Client: The target is a BRCT domain-containing protein from Enterococcus cecorum: MKQKYFVLTGRLNTMKREEAVRFIQEHGGIVQSMVTEKTDYLIVGSFQVNLFNQQHLSRKRKMANKLVEAGCEIHIINEEQLLSWMNDIGTA

The starting nanobody is: DVQLQESGGGLVQAGGSLRLSCAASGSVSSFSNLGWWRQAPGKEREFVARIDSDGETDLADSVKGRFTISIDSAENTLALQMNRLKPEDTAVYYCFALSRAVYWGQGTQVTVSS

Co-folded model of the target and the binder:
């Protein structure tokens, strides 16, 4: 995570948002409030499941998709992928 | 390093019950979050249940009213009581613990036959 830029969107089931932010920061990551060309990772949590939420992609997800189409290297990861990374750090 | 060991999986008929346990190498009270994820064949892992250090619980909608998560302080274990099991609950169940990092168990198979 060192020197990487992170954006979070949606709800994490495994931990509170502030716990994830703290973990990222403690491992040298930088948490941003919005997606930019500097963003390395967009972490997508769950949204309340209904038709309304499915039709409203997060503004962060839409911006990340636009920047990827423009050639930026943004990795979109889900909660399980974040947890796997946090596990790898804990066992390294 | 934290080690987690699951037990209690097995084969059960639909409508039956199972109780999963997860033993930790450290005190279960030292973790900020404990819980379970599961993975059915050919599917992504999905969240099942979490209990935090305040004793607050959260369960996936698909298991609410059927599953209960708890901590057994006397045995130093995390437990998942699974009632009214359905074939769609068939999966490998993974225990997790959160402290300085996320730790996972090896998984235990739960198979629910109709």
């Amino acid at each position: 995570m060192k020197q990487k830029y992170f954006v979070l969107t949606g709800r994490l089931n495994t931990m509170k948002r502030e716990e994830a932010v703290r973990f990222i920061q403690e491992h040298g990551g930088i948490v941003q409030s919005m997606v930019t060309e500097k963003t390395d990772y967009l972490i997508v949590g769950s949204f309340q499941v209904n038709l309304f939420n499915q039709q409203h992609l997060s503004r962060k997800r839409k911006m990340a998709n636009k920047l990827v189409e423009a050639g930026c290297e943004i990795h979109i990861i889900n909660e399980e992928q974040l947890l796997s990374w946090m596990n790898d750090i804990g066992t390294a | 390093d934290v080690q987690l060991q699951e037990s209690g999986g097995g084969l059960v008929q639909a409508g039956g019950s199972l109780r999963l346990s997860c033993a930790a190498s450290g005190s279960v009270s030292s973790f900020s979050n404990l819980g379970w994820w599961r993975q059915a064949p050919g599917k992504e892992r999905e969240f099942v249940a979490r209990i935090d250090s305040d004793g607050e619980t959260d369960l996936a909608d698909s298991v609410k009213g059927r599953f209960t998560i708890s901590i057994d302080s006397a045995e130093n274990t995390l437990a998942l009581q699974m009632n009214r099991l359905k074939p769609e609950d068939t999966a490998v169940y993974y225990c997790f613990a959160l402290s300085r990092a996320v730790y996972w168990g090896q998984g235990t198979q739960v198979t629910v036959s109709s």

Consultant: All structures and binding effects here are computed predictions that only experiments could confirm.

Client: Numbering each chain sequentially, does editing the binder's valine 102 to alanine, in CDR3, gain or lose affinity?

Consultant: Neither; predicted affinity is conserved, so the start remains the working design. The starting nanobody cannot be placed reliably on the target. Ala102 is modelled against target Leu83, with a backbone hydrogen bond to Asn87, but this brings no clear benefit.

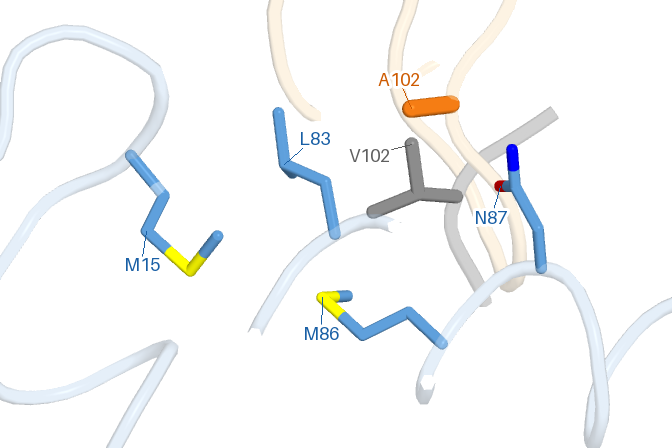
Valine 102 to alanine, with the old side chain gray, the new one orange, and target Met15, Leu83, Met86 and Asn87 blue. The close-ups each come from a single predicted structure, whose polar contacts are dashed; the text follows the consensus of the predictions, so the two can differ.

Client: Would valine 102 to phenylalanine tighten or loosen the grip?

Consultant: It tightens the predicted grip greatly, and this candidate becomes the working design. Phe102 nestles among target Thr14, Leu83, Met86 and Asn87, and its backbone hydrogen-bonds to Asn87. Alanine makes that bond too, so the gain probably comes from the ring covering a largely nonpolar patch that smaller side chains cannot fill.

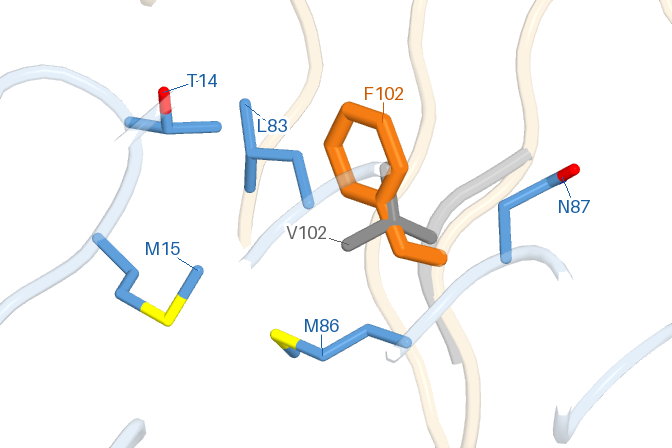
Valine 102 to phenylalanine, beside target Thr14, Met15, Leu83, Met86 and Asn87.

Client: How do aspartate 58 to lysine in CDR2 and alanine 101 to asparagine in CDR3 alter recognition?

Consultant: Predicted recognition improves, and both edits enter the working design. Asp58 forms a salt bridge with target Arg11, whereas Lys58 hydrogen-bonds to target Asn13. Ala101 only grazes the target, while Asn101 rests on its Gly90.

Binder Arg50 also escapes the like charge of target Arg11. At target Glu80, binder Trp37 gains contact and binder Arg45 trades a salt bridge for a backbone hydrogen bond. Less repulsion may help, but neither edit can be credited alone.

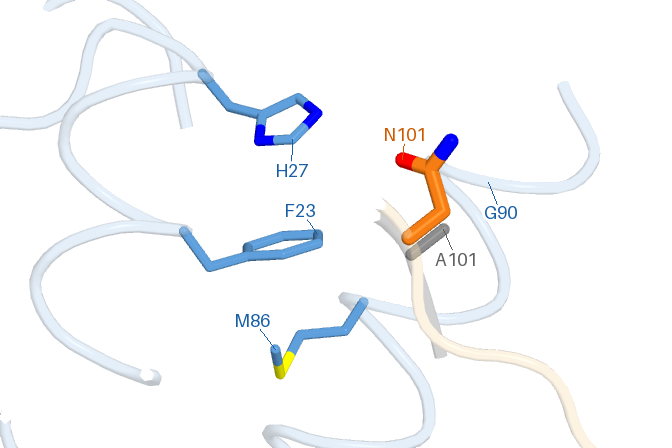
Alanine 101 to asparagine, near target Phe23, His27, Met86 and Gly90.

Client: What do lysine 58 to valine and asparagine 101 to glycine do to binding?

Consultant: Nothing notable; predicted binding holds steady, and the working design stays. Val58 gives up the bond to target Asn13, and Gly101 leaves target Gly90, merely brushing Phe23. Binder Arg50 picks up contact with target Met15. Either that compensates or the lost contacts matter little.

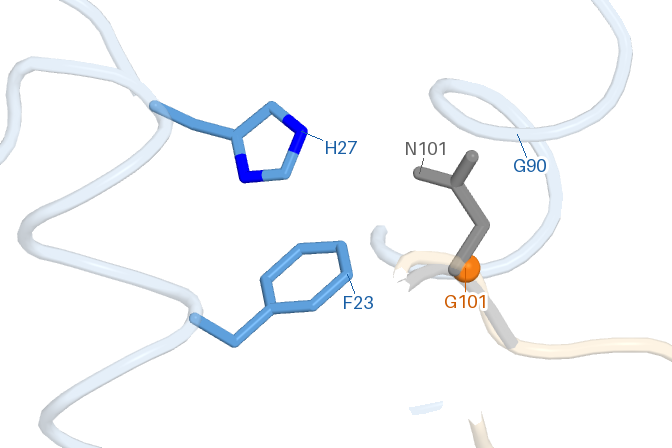
Asparagine 101 to glycine, near target Phe23, His27 and Gly90.

Client: Does a candidate with leucine 98 to valine and phenylalanine 102 to leucine, both in CDR3, gain or lose affinity?

Consultant: It loses predicted affinity and is set aside. Val98 still meets target Met15. Leu102 touches target Met15, Leu83 and Met86, but lacks the ring's contacts with Thr14 and Asn87, including the backbone bond. Contacts with target Glu80 and Gly90 also go, although binder Arg100 gains a salt bridge to target Glu26. Losing the ring is a plausible cause, though not an isolated one.

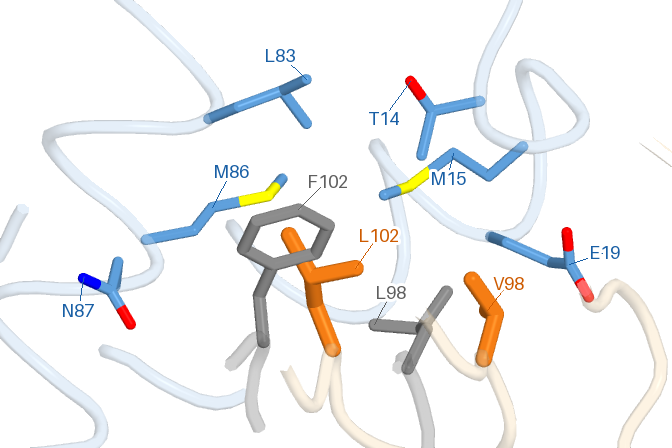
Leucine 98 to valine and phenylalanine 102 to leucine, with target Thr14, Met15, Leu83, Met86 and Asn87.

Client: Would serine 32 to aspartate in CDR1, with phenylalanine 102 to glutamate, tighten or loosen the grip?

Consultant: They loosen the predicted grip severely, leaving no reliable bound arrangement. The working design keeps Ser32, which hydrogen-bonds to target Glu19, and Phe102. Aspartate might repel that glutamate, while Glu102 would bring charge against target Leu83 and Met86. Either could be responsible.

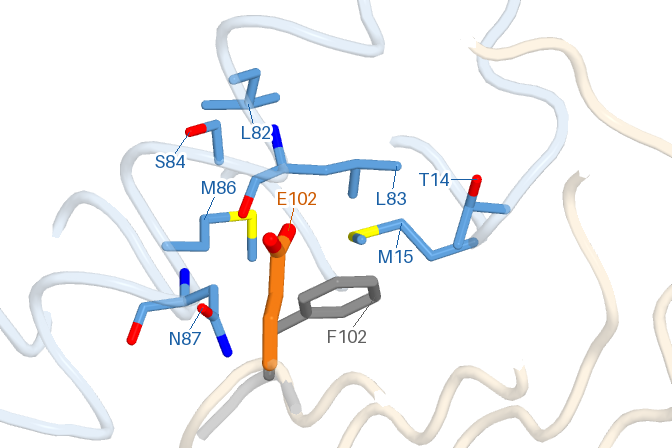
Phenylalanine 102 to glutamate, overlaid on the earlier pose beside target Thr14, Met15, Leu83, Met86 and Asn87.

Client: How does recognition respond to phenylalanine 102 to tyrosine plus its CDR3 neighbour tyrosine 103 to valine?

Consultant: Predicted recognition worsens sharply, with no convincing placement, so neither is kept. Tyr103 only skims target Asn87 and Gly90, whereas Phe102 is closely packed. The added hydroxyl may fit that patch poorly, but Val103 could also disturb the loop.

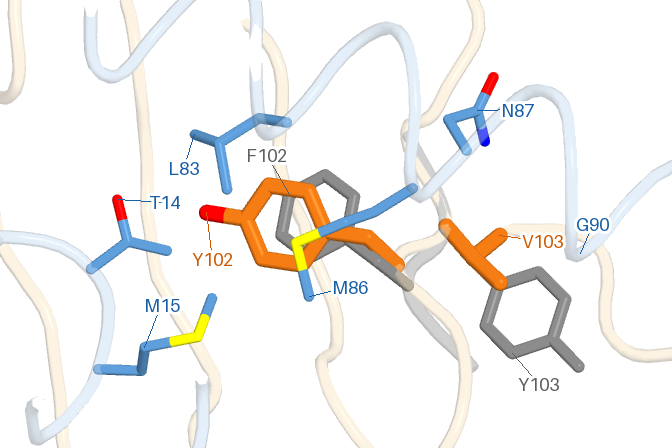
Phenylalanine 102 to tyrosine and tyrosine 103 to valine, overlaid on the earlier pose near target Thr14, Leu83, Met86, Asn87 and Gly90.

Client: What happens to binding with asparagine 33 to tyrosine in CDR1 and phenylalanine 96 to leucine in CDR3?

Consultant: It is predicted to weaken greatly, and this candidate, which finds no dependable position, is dropped. In the working design, Asn33 lies against target Met15 and hydrogen-bonds to Glu19, while Phe96 leans on target Thr14. Tyrosine may crowd the first site, or leucine underfill the second.

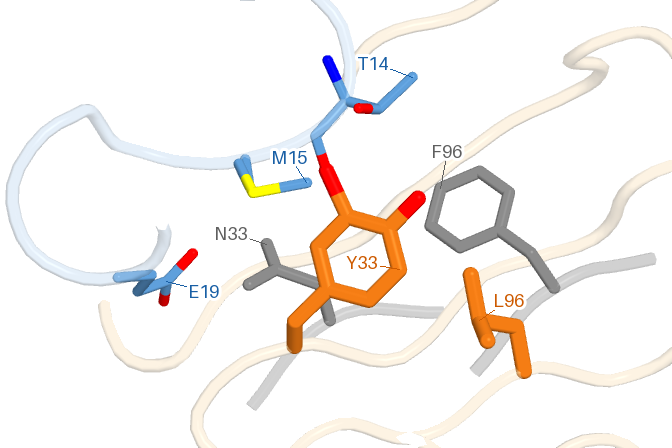
Asparagine 33 to tyrosine and phenylalanine 96 to leucine, with target Thr14, Met15 and Glu19.

Client: Is affinity gained or lost with arginine 50 to lysine in CDR2 and phenylalanine 96 to asparagine?

Consultant: Much predicted affinity is lost, along with any trustworthy placement, so the working design stands. Arg50 hydrogen-bonds to the backbone of target Asn13 and, like Phe96, presses on target Thr14. Lysine keeps the charge but not arginine's flat, branched tip, and asparagine removes the ring. Together they may undermine the hold on this target loop.

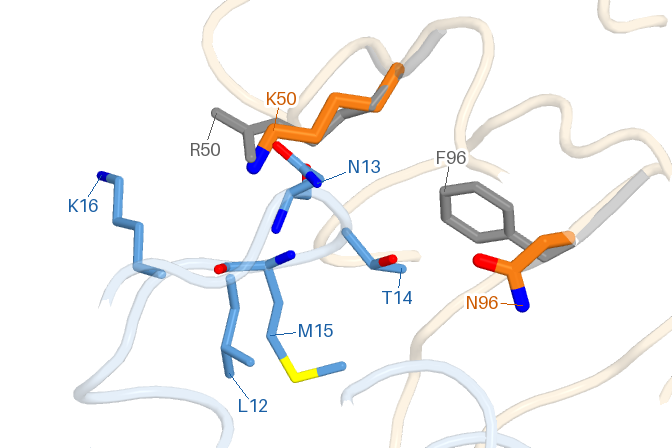
Arginine 50 to lysine and phenylalanine 96 to asparagine, overlaid on the earlier pose along target Leu12 to Lys16.

Client: Would arginine 50 to threonine and lysine 58 to glutamine make the grip tighter or looser?

Consultant: Looser, by prediction, so neither carries forward. Gln58 preserves the hydrogen bond to target Asn13. Thr50 bonds to the target backbone at Thr14 instead of Asn13, and both it and binder Phe102 lack the earlier packing against Thr14. That suggests arginine's reach is useful, although the edits are not separated.

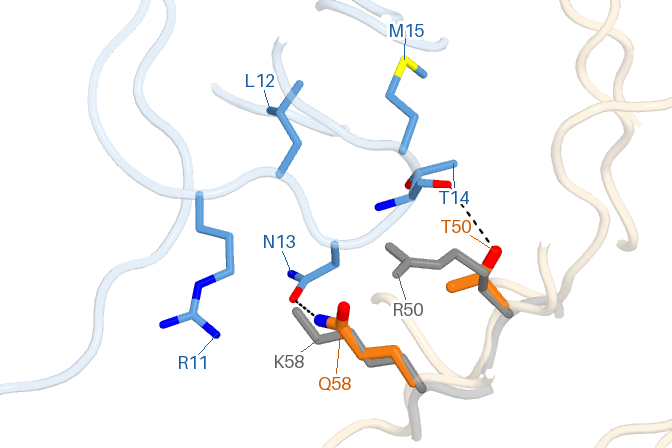
Arginine 50 to threonine and lysine 58 to glutamine, along target Arg11 to Met15.

Client: How does asparagine 101 to phenylalanine alter recognition?

Consultant: Predicted recognition is essentially unchanged, and Asn101 stays. The ring touches target Ile89 as well as Gly90, and binder Leu98 reaches target Phe23, but binder Ser32 loses its bond to target Glu19. Position 101 seems to tolerate bulk without profiting from it.

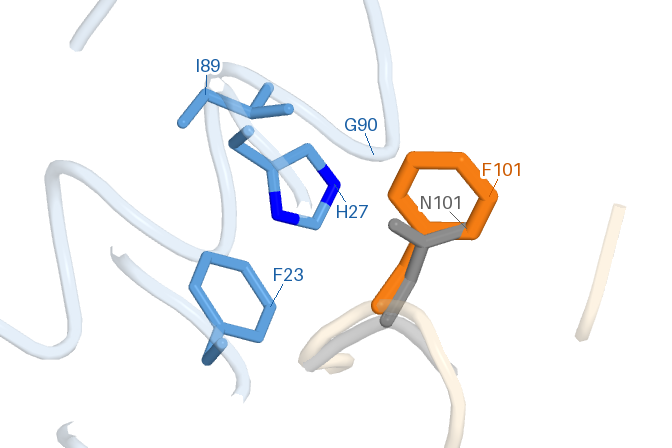
Asparagine 101 to phenylalanine, near target Phe23, His27, Ile89 and Gly90.

Client: What does phenylalanine 96 to tyrosine do to binding?

Consultant: Computed binding holds steady, so this candidate is not adopted. The ring still rests on target Thr14 and adds a hydrogen bond to its backbone. Meanwhile, binder Trp37 and Arg50 lose their packing against target Glu80 and Thr14 respectively, perhaps offsetting the new bond.

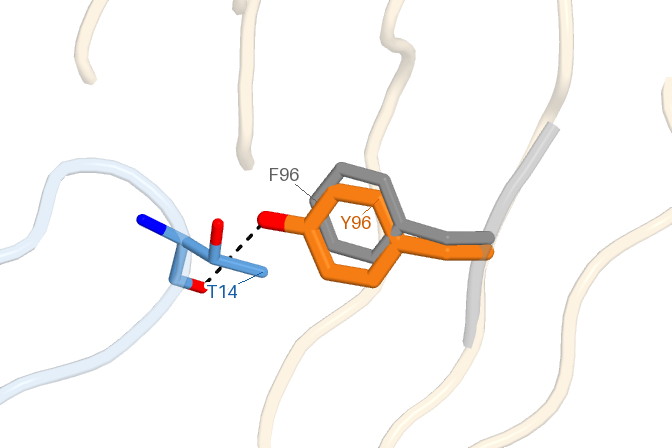
Phenylalanine 96 to tyrosine, beside target Thr14.

Client: Does pairing serine 32 to arginine with phenylalanine 96 to tyrosine gain or lose affinity?

Consultant: It gains predicted affinity, and both edits join the working design. Where Ser32 bonds to target Glu19, Arg32 reaches target Glu26 for a salt bridge, lying along Arg22 despite their like charges. Tyr96 again bonds to target Thr14. Binder Phe47 and Arg50 gain contact with target Thr14 and Met15 respectively, and binder Asp52 pairs with target Lys16, while contacts with target Glu80 are lost. Since Tyr96 alone is neutral, Arg32 appears to make the difference, at least alongside it.

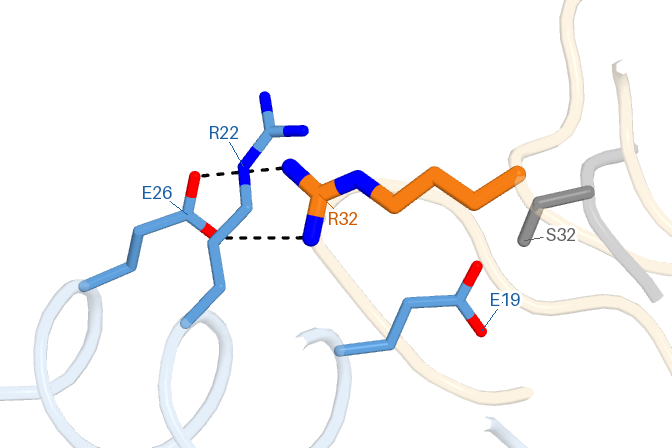
Serine 32 to arginine, with target Glu19, Arg22 and Glu26.

Client: Would arginine 100 to lysine in CDR3, with phenylalanine 102 to leucine, tighten or loosen the grip?

Consultant: They loosen the modelled grip and are left out. Arg100 hydrogen-bonds to the backbone of target Glu26, whereas Lys100 makes only glancing contact there. Leu102 retains target Leu83 and Met86 but loses Thr14, Met15 and Asn87. Both candidates with Leu102 fare worse, which hints that the ring matters, though each carries another edit.

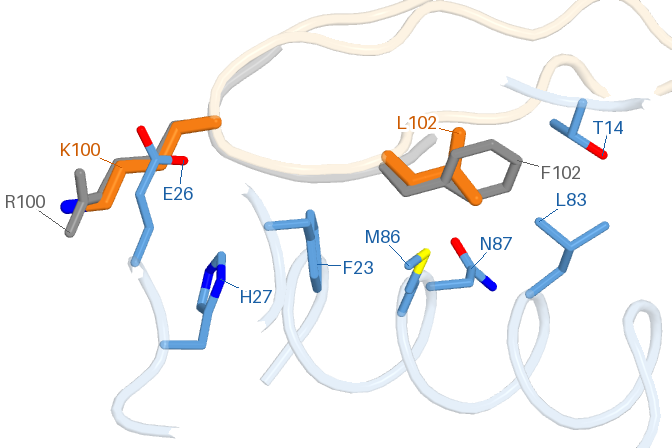
Arginine 100 to lysine and phenylalanine 102 to leucine, with target Thr14, Phe23, Glu26, His27, Leu83, Met86 and Asn87.

Client: How does arginine 100 to aspartate affect recognition?

Consultant: Predicted recognition becomes far worse, so Arg100 stays. The bond to the backbone of target Glu26 gives way to one from Asp100's own backbone to target His27. Aspartate is short and cannot donate hydrogen bonds as arginine's side chain does, and its negative charge probably sits badly near Glu26.

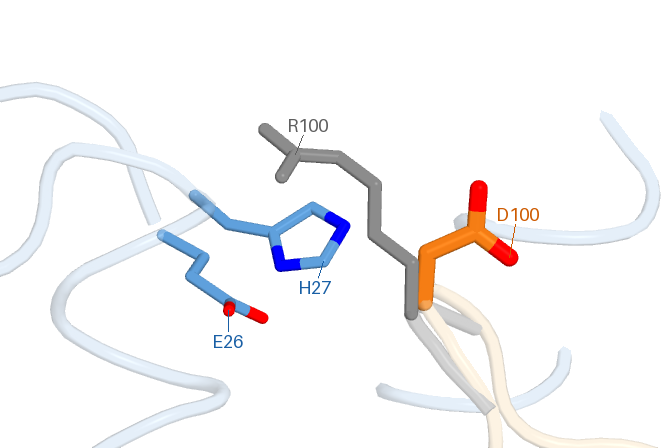
Arginine 100 to aspartate, beside target Glu26 and His27.

Client: What does leucine 98 to phenylalanine do to binding?

Consultant: It weakens predicted binding, so Leu98 stays. Phe98 keeps target Met15 and Phe23 and adds Glu19, but binder Arg32 loses its contacts with target Arg22 and Glu26, and binder Phe47 leaves target Thr14. The larger ring may displace its neighbours, costing more than it adds.

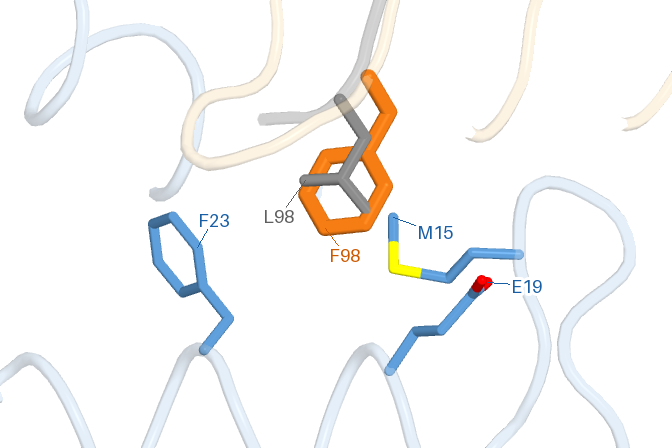
Leucine 98 to phenylalanine, with target Met15, Glu19 and Phe23.

Client: Which design comes out best overall?

Consultant: The one carrying serine 32 to arginine, aspartate 58 to lysine, phenylalanine 96 to tyrosine, alanine 101 to asparagine and valine 102 to phenylalanine. It is predicted to bind far better than the start, with moderate confidence in its interface.

Its sequence is: DVQLQESGGGLVQAGGSLRLSCAASGSVSSFRNLGWWRQAPGKEREFVARIDSDGETKLADSVKGRFTISIDSAENTLALQMNRLKPEDTAVYYCYALSRNFYWGQGTQVTVSS

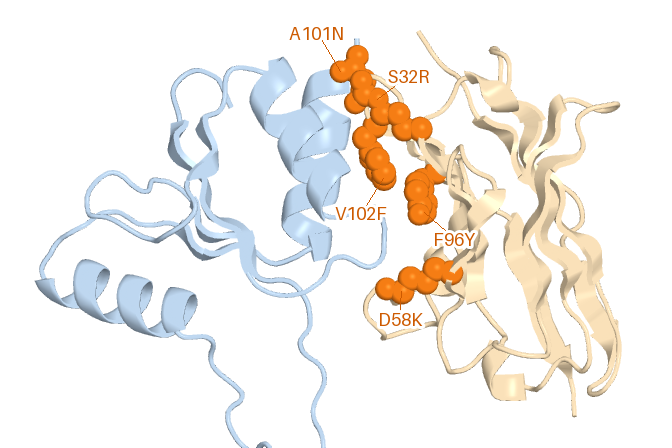
The final complex, with the target pale blue, the binder pale orange and side chains that differ from the start as orange spheres.

Client: What does this target want from a binder?

Consultant: The predictions favor, above all, phenylalanine at binder position 102, spanning the target's Thr14 and Met15 loop and its helical Leu83, Met86 and Asn87. They also favor arginines at 32 and 100 to reach target Glu26, and a medium-sized leucine at 98 against target Met15 and Phe23.

Along the target loop, either phenylalanine or tyrosine serves at 96. Binder Asn33 and Arg50 look worth keeping, though that evidence comes from paired edits, and binder Asp52, Asp54 and Glu56 complement target Lys16 in the final model. Positions 58 and 101 appear more forgiving.

The predictions argue against aspartate at 100, aromatic bulk at 98 and, less directly, smaller or more polar replacements at 96 and 102. An added contact deserves weighing against the neighbouring contacts it may cost.